# Side-chain changes in a minibinder against a septum formation-related domain-containing protein

The target was a septum formation-related domain-containing protein from unclassified Actinomycetota.

Target sequence: MRKLGVILMAAALLAAACGDDGPTRDPQGSIADTGAASVFSFRTGDCFDDPSGDQTEVAELSAVPCTEPHDNEIYFTFDLPDGDFPGQDSIVSSASDACLGEVFSAYVGIAYDQSALDVFPVTPTETSWAGGDRTVYCALYNLDLSKLTGSARGTGW

Starting binder: DLEEELARLLFSRSGSSVVNAREFAAFVRSVFSSDEAFLRLRFGAREFFRKKKEKGEPVEITREEFIQILRDNPDVLKDVREVR

All structures and binding outcomes were computed, and none was measured.

## Trial 1: Tyrosine in place of Phe38, isoleucine in place of Arg46

The binder's Phe38 lay against target Tyr112, while its Arg46 formed a salt bridge with target Asp50, hydrogen-bonded to Asn72 and rested on Phe120 and Tyr141. Owing to these changes, the predicted complex weakened, and the starting design remained the incumbent. No reliable pose emerged. Isoleucine could not supply arginine's polar bonds, but either change may have contributed.

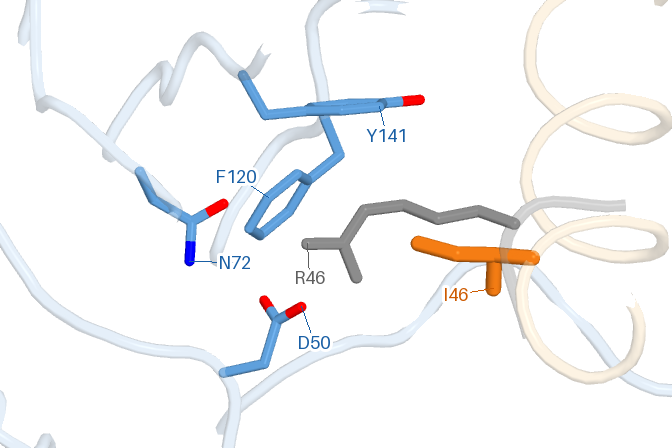
Isoleucine (orange) in place of Arg46 (gray), with target Asp50, Asn72, Phe120 and Tyr141 (blue). In every panel, a dashed line is a polar contact in that particular model; only those that persist from model to model count as bonds in the text.

## Trial 2: Glutamate in place of Ala21

Ala21, in the binder's second helix, touched target Leu143. For the binder carrying glutamate, predicted association was strongly disfavored, and its placement was uncertain. A larger, charged group probably suited this hydrophobic contact poorly.

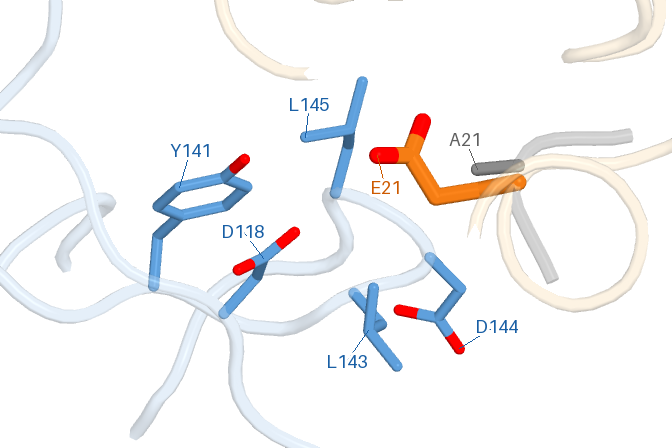
Glutamate in place of Ala21, with target Asp118, Leu143 and Asp144.

## Trial 3: Asparagine in place of Leu39

Leu39, in the binder's third helix, packed against target Ser96. Predicted binding after the change was stronger, and the variant became the incumbent. Asn39 only grazed target Ser96, Asp97 and Leu100, but binder Arg42 and Phe43 gained hydrogen bonds to the target backbone at Val119 and Gly5. The benefit may have been indirect and dependent on these neighbors.

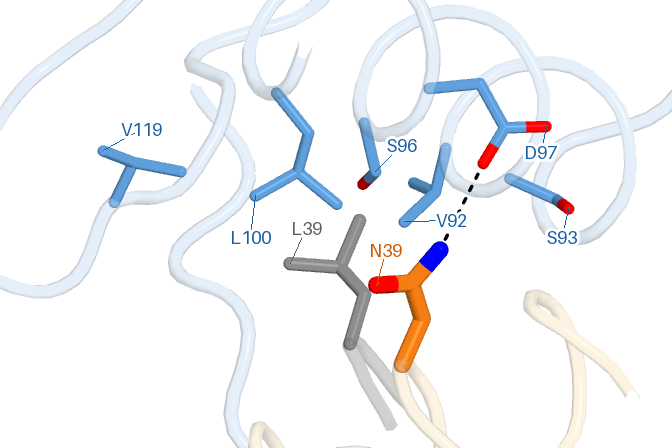
Asparagine in place of Leu39, with target Ser96, Asp97 and Leu100.

## Trial 4: Histidine in place of Glu36

The incumbent's Glu36 had no lasting target contact. Introduced here, histidine compromised the predicted affinity. It found no steady partner either, but the pose shifted, separating binder Phe43 from target Gly5 and binder Lys51 from target Asp54. Those losses may explain the result.

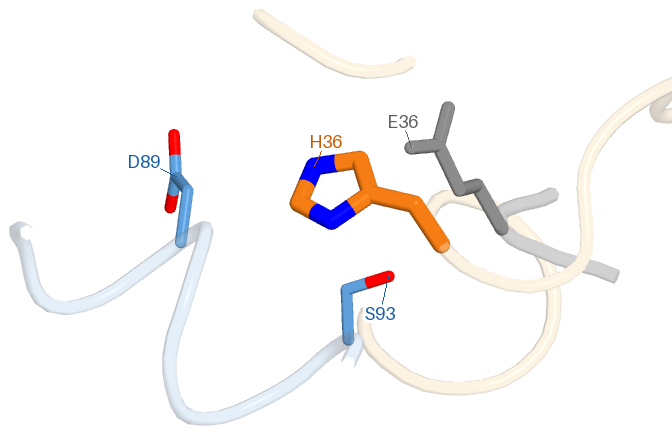
Histidine in place of Glu36, with target Asp89 and Ser93.

## Trial 5: Phenylalanine in place of Arg22

The binder's Arg22 leaned on target Leu143. The computed verdict on phenylalanine was a severely impaired binder, with no dependable pose. A rigid ring may have fitted less well than a flexible, positive chain on this acidic target.

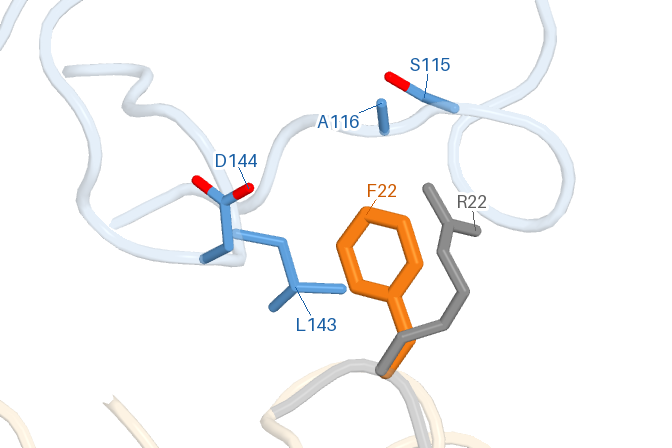
Phenylalanine in place of Arg22, overlaid on the earlier pose, with target Leu143 and Asp144.

## Trial 6: Asparagine in place of Arg46

The binder's Arg46 still paired with target Asp50 and lay across Phe120 and Tyr141. In the asparagine variant, predicted recognition was far poorer, and the pose was unresolved. Asparagine presumably lacked the necessary reach and charge.

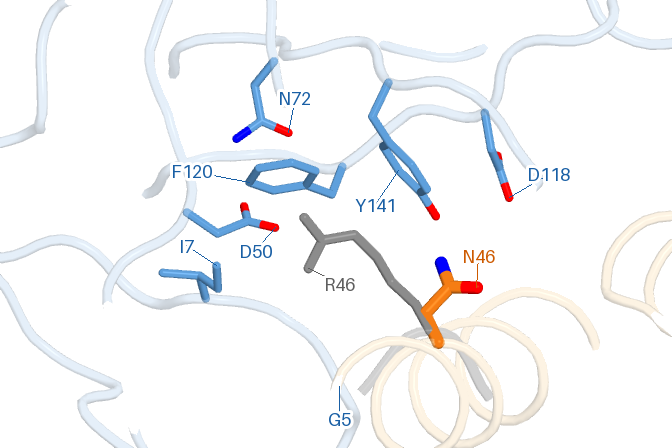
Asparagine in place of Arg46, overlaid on the earlier pose, with target Asp50, Phe120 and Tyr141.

## Trial 7: Arginine in place of Asp35, serine in place of Arg42

The binder's Asp35 sat near the like-charged target Asp97. Its Arg42 touched target Leu100, paired with Asp118 and bonded to the Val119 backbone. Owing to the two changes, the modelled complex strengthened, and both were carried forward.

In a shifted pose, Arg35 contacted target Leu100 and Tyr112 and bonded to the Leu100 backbone, while Ser42 and Asn39 hydrogen-bonded to target Asp118. Relief of repulsion may have helped, although binder Glu36 now approached Asp97, and neither change was tested alone.

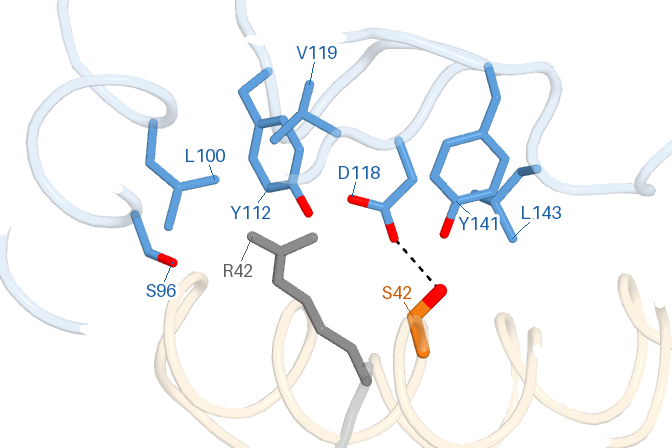
Serine in place of Arg42, with target Leu100, Asp118 and Val119.

## Trial 8: Tyrosine in place of Arg46

The new incumbent's Arg46 retained its contacts with target Asp50, Phe120 and Tyr141. For the binder carrying tyrosine, predicted association was heavily disfavored, without a trustworthy pose. Aromatic bulk apparently could not replace the salt bridge.

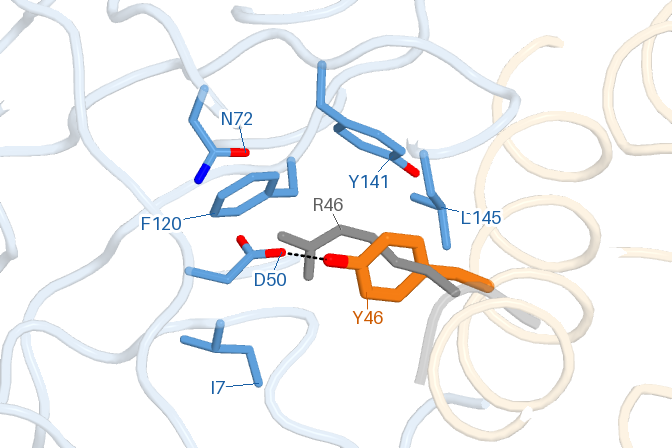
Tyrosine in place of Arg46, with target Asp50, Phe120 and Tyr141.

## Trial 9: Methionine in place of Ala25

The binder's Ala25 sat against target Leu143. Predicted binding after the change was far weaker, and the binder could not be placed reliably. There was probably too little room for a long side chain, even a hydrophobic one.

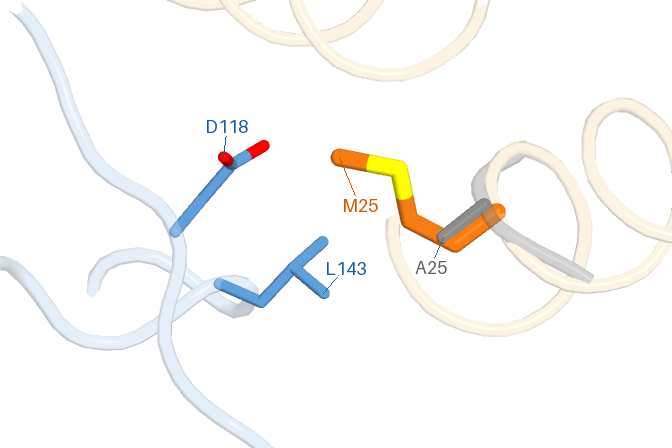
Methionine in place of Ala25, overlaid on the earlier pose, with target Asp118 and Leu143.

## Trial 10: Serine in place of Arg29

The binder's Arg29 lay against target Asp113. Introducing serine sharply compromised the predicted affinity and left the pose uncertain. A short, neutral residue probably could neither reach nor complement that acidic partner.

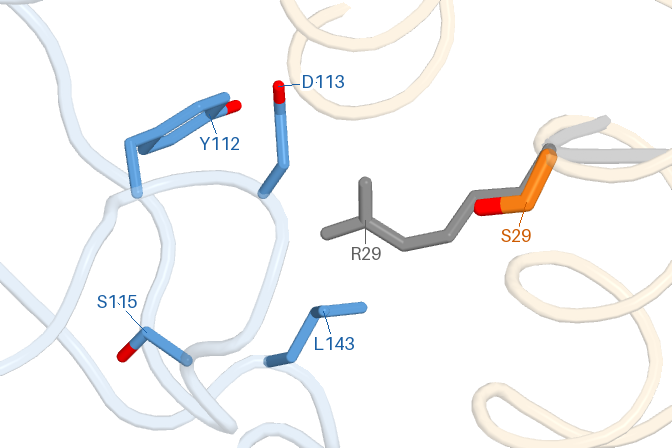
Serine in place of Arg29, overlaid on the earlier pose, with target Tyr112 and Asp113.

## Trial 11: Threonine in place of Phe38, aspartate in place of Glu54

The binder's Phe38 contacted target Tyr112 and Leu143, and its Glu54 bonded to the backbone of target Gly53. The computed verdict was an impaired binder. Thr38 merely brushed Tyr112, and Asp54 had no steady partner. Either shortening could have outweighed the hydrogen bonds gained by binder Arg29 and Glu36.

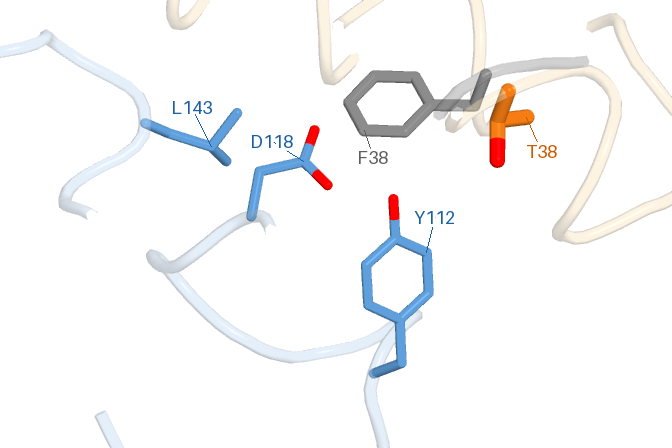
Threonine in place of Phe38, with target Tyr112 and Leu143.

## Trial 12: Tryptophan in place of Phe38

The binder's Phe38, against target Tyr112 and Leu143, was now changed alone. In the tryptophan variant, predicted recognition was poorer. The new ring met target Asp113 instead, suggesting that it was too large for phenylalanine's site.

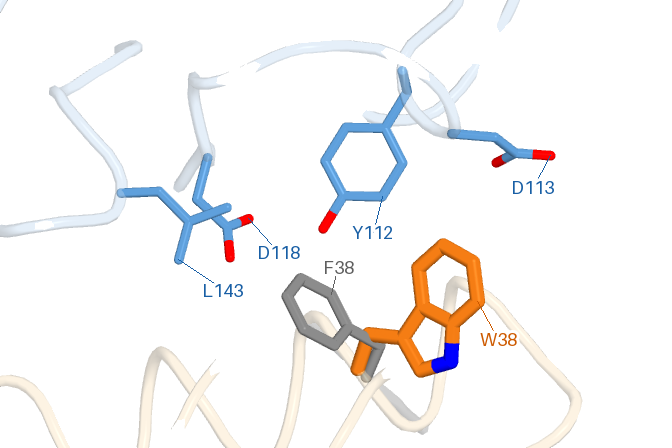
Tryptophan in place of Phe38, with target Tyr112, Asp113 and Leu143.

## Trial 13: Aspartate in place of Asn73

Asn73, in a binder loop, only skimmed target Leu4. Owing to the change, the predicted complex weakened greatly. The binder adopted a different pose, in which Asp73 made no lasting contact. Local contacts did not explain so large an effect.

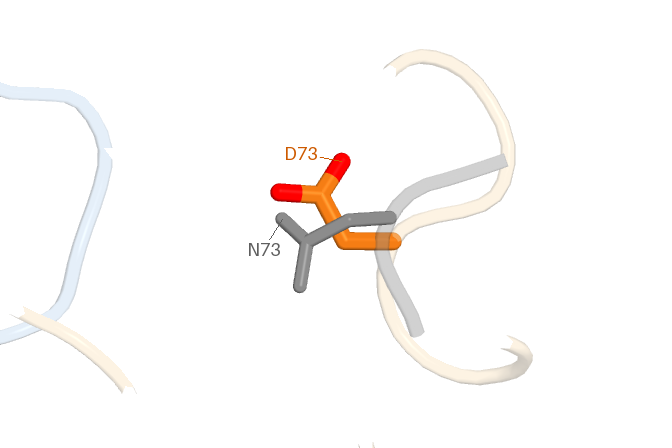
Aspartate in place of Asn73, with the old binder overlaid on the new pose and no target residue close enough to draw.

## Trial 14: Histidine in place of Glu36, methionine in place of Phe43

The binder's Glu36 lay near the negative charge of target Asp97, and its Phe43 touched target Gly5, Val6 and Phe120. For the binder carrying both changes, predicted association was favored, making it the incumbent.

His36 hydrogen-bonded to Asp97 and touched target Leu100, while Met43 retained Gly5 and Phe120. Unlike in trial 4, histidine replaced a likely repulsion with a bond, although its contribution could not be separated from methionine's.

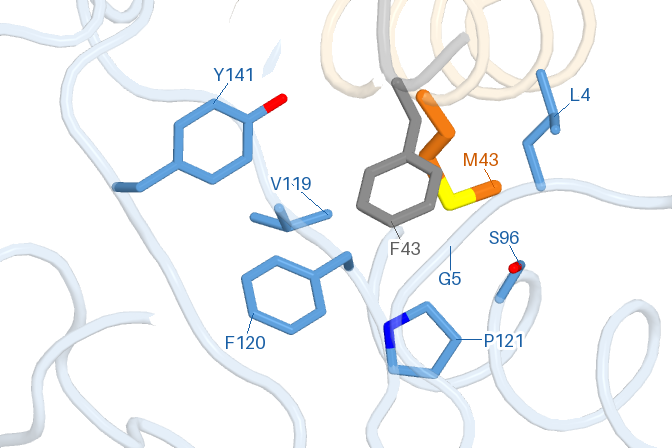
Methionine in place of Phe43, with target Gly5, Phe120 and Pro121.

## Trial 15: Tyrosine in place of Val76

Val76, in the binder's fifth helix, had no steady target contact. Predicted binding after the change was weaker. Tyrosine made none either, while binder His36 lost its packing against target Asp97 and binder Arg35 reached target Asp113. The cause remained unclear.

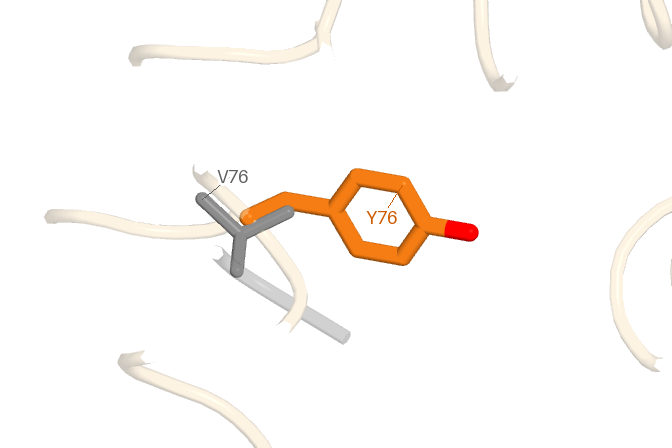
Tyrosine in place of Val76, with no target residue close enough to draw.

## Trial 16: Leucine in place of Arg35, glutamate in place of Asp75

The binder's Arg35 bonded to the backbone of target Leu100 and touched Tyr112, whereas its Asp75 had no steady partner. Introduced together, the changes compromised predicted affinity. Leu35 met target Tyr112 and Asp113, and Glu75 remained unengaged. Losing the backbone bond and the salt bridge from binder Arg29 to Asp113 may have mattered, though neither change was isolated.

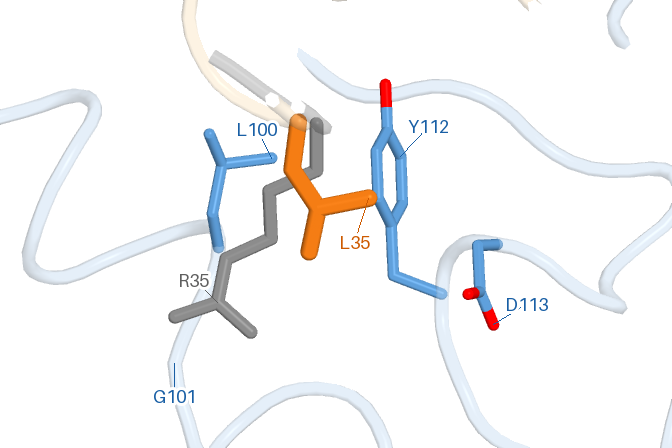
Leucine in place of Arg35, with target Leu100, Tyr112 and Asp113.

## Trial 17: Leucine in place of Asn39

The binder's Asn39 touched target Leu100 and hydrogen-bonded to Tyr112, Asp118 and the Val119 backbone. The computed verdict on this reversion was an improved binder, which became the incumbent.

The pose shifted, and Leu39 nestled among target Val92, Ala95, Ser96, Leu100, Val119 and Pro121. Leucine had originally packed only against Ser96, so the intervening changes probably gave it access to this largely hydrophobic patch, reversing the preference of trial 3.

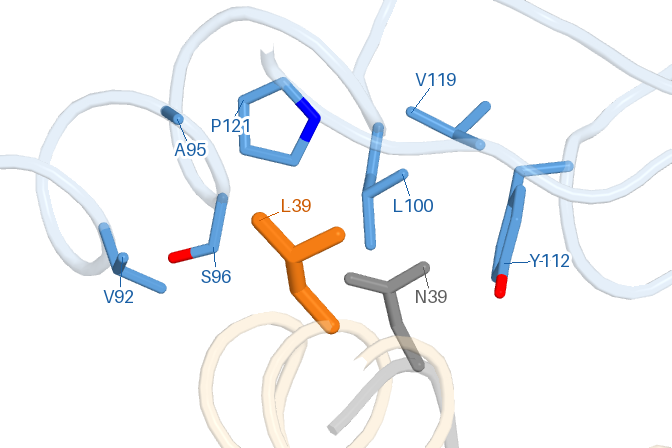
Leucine in place of Asn39, with target Val92, Leu100, Val119 and Pro121.

## Trial 18: Phenylalanine in place of Glu47, valine in place of Phe49

The binder's Glu47 grazed target Val6, and its Phe49 rested on target Leu145. In the double variant, predicted recognition was poorer. Phe47 found no steady partner, and Val49 still reached Leu145. Binder Lys53 lost its salt bridge to target Asp71, a plausible cost attributable to either change.

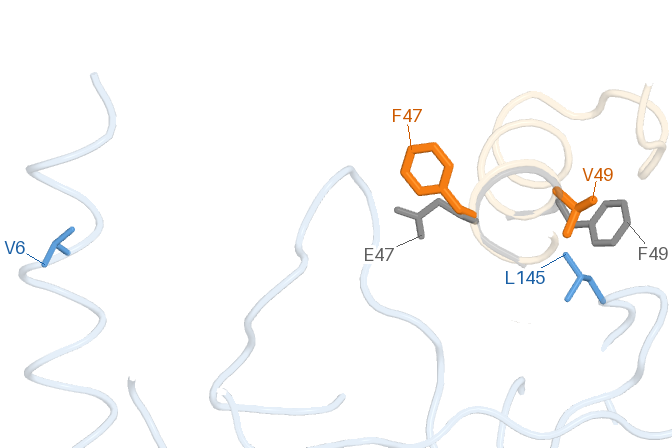
Phenylalanine in place of Glu47 and valine in place of Phe49, with target Val6 and Leu145.

## The design carrying Arg35, His36, Ser42 and Met43

The overall best design came from trial 17. It was predicted to bind far better than the starting design, and its interface was modelled with confidence.

Final binder: DLEEELARLLFSRSGSSVVNAREFAAFVRSVFSSRHAFLRLSMGAREFFRKKKEKGEPVEITREEFIQILRDNPDVLKDVREVR

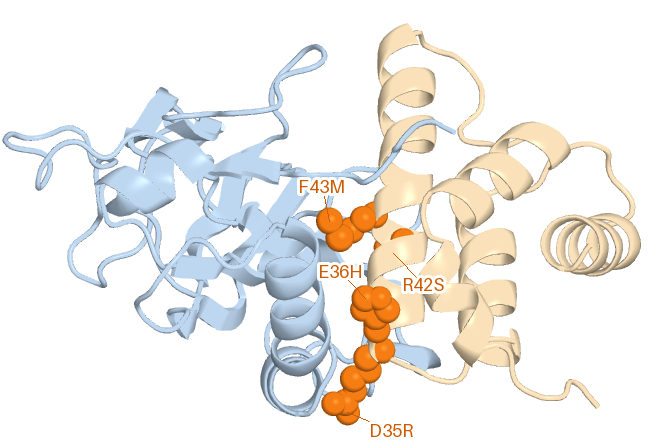
The final complex, with the target pale blue, the binder pale orange and side chains differing from the start as orange spheres.

The predictions favored long, positive binder side chains facing the target's acidic residues: Arg46 and Arg50 at Asp50, Arg29 at Asp113 and Asp118, Arg40 at Asp89, and Lys53 at Asp71. They also favored closely fitted nonpolar contacts, with binder Ala21 and Ala25 against target Leu143, Phe38 against Tyr112, and Phe49 against Leu145. Binder Arg35 with Ser42, and His36 with Met43, were favored as pairs, after which Leu39 suited the patch around target Leu100 and Val119.

In the binder, the predictions disfavored enlarging either alanine, resizing Phe38, or putting neutral residues in place of Arg22, Arg29 or Arg46. Aspartate at 73 and tyrosine at 76 were also costly, despite lying outside the main interface. At positions 36 and 39, the favored side chain appeared to depend on its neighbors and on the pose.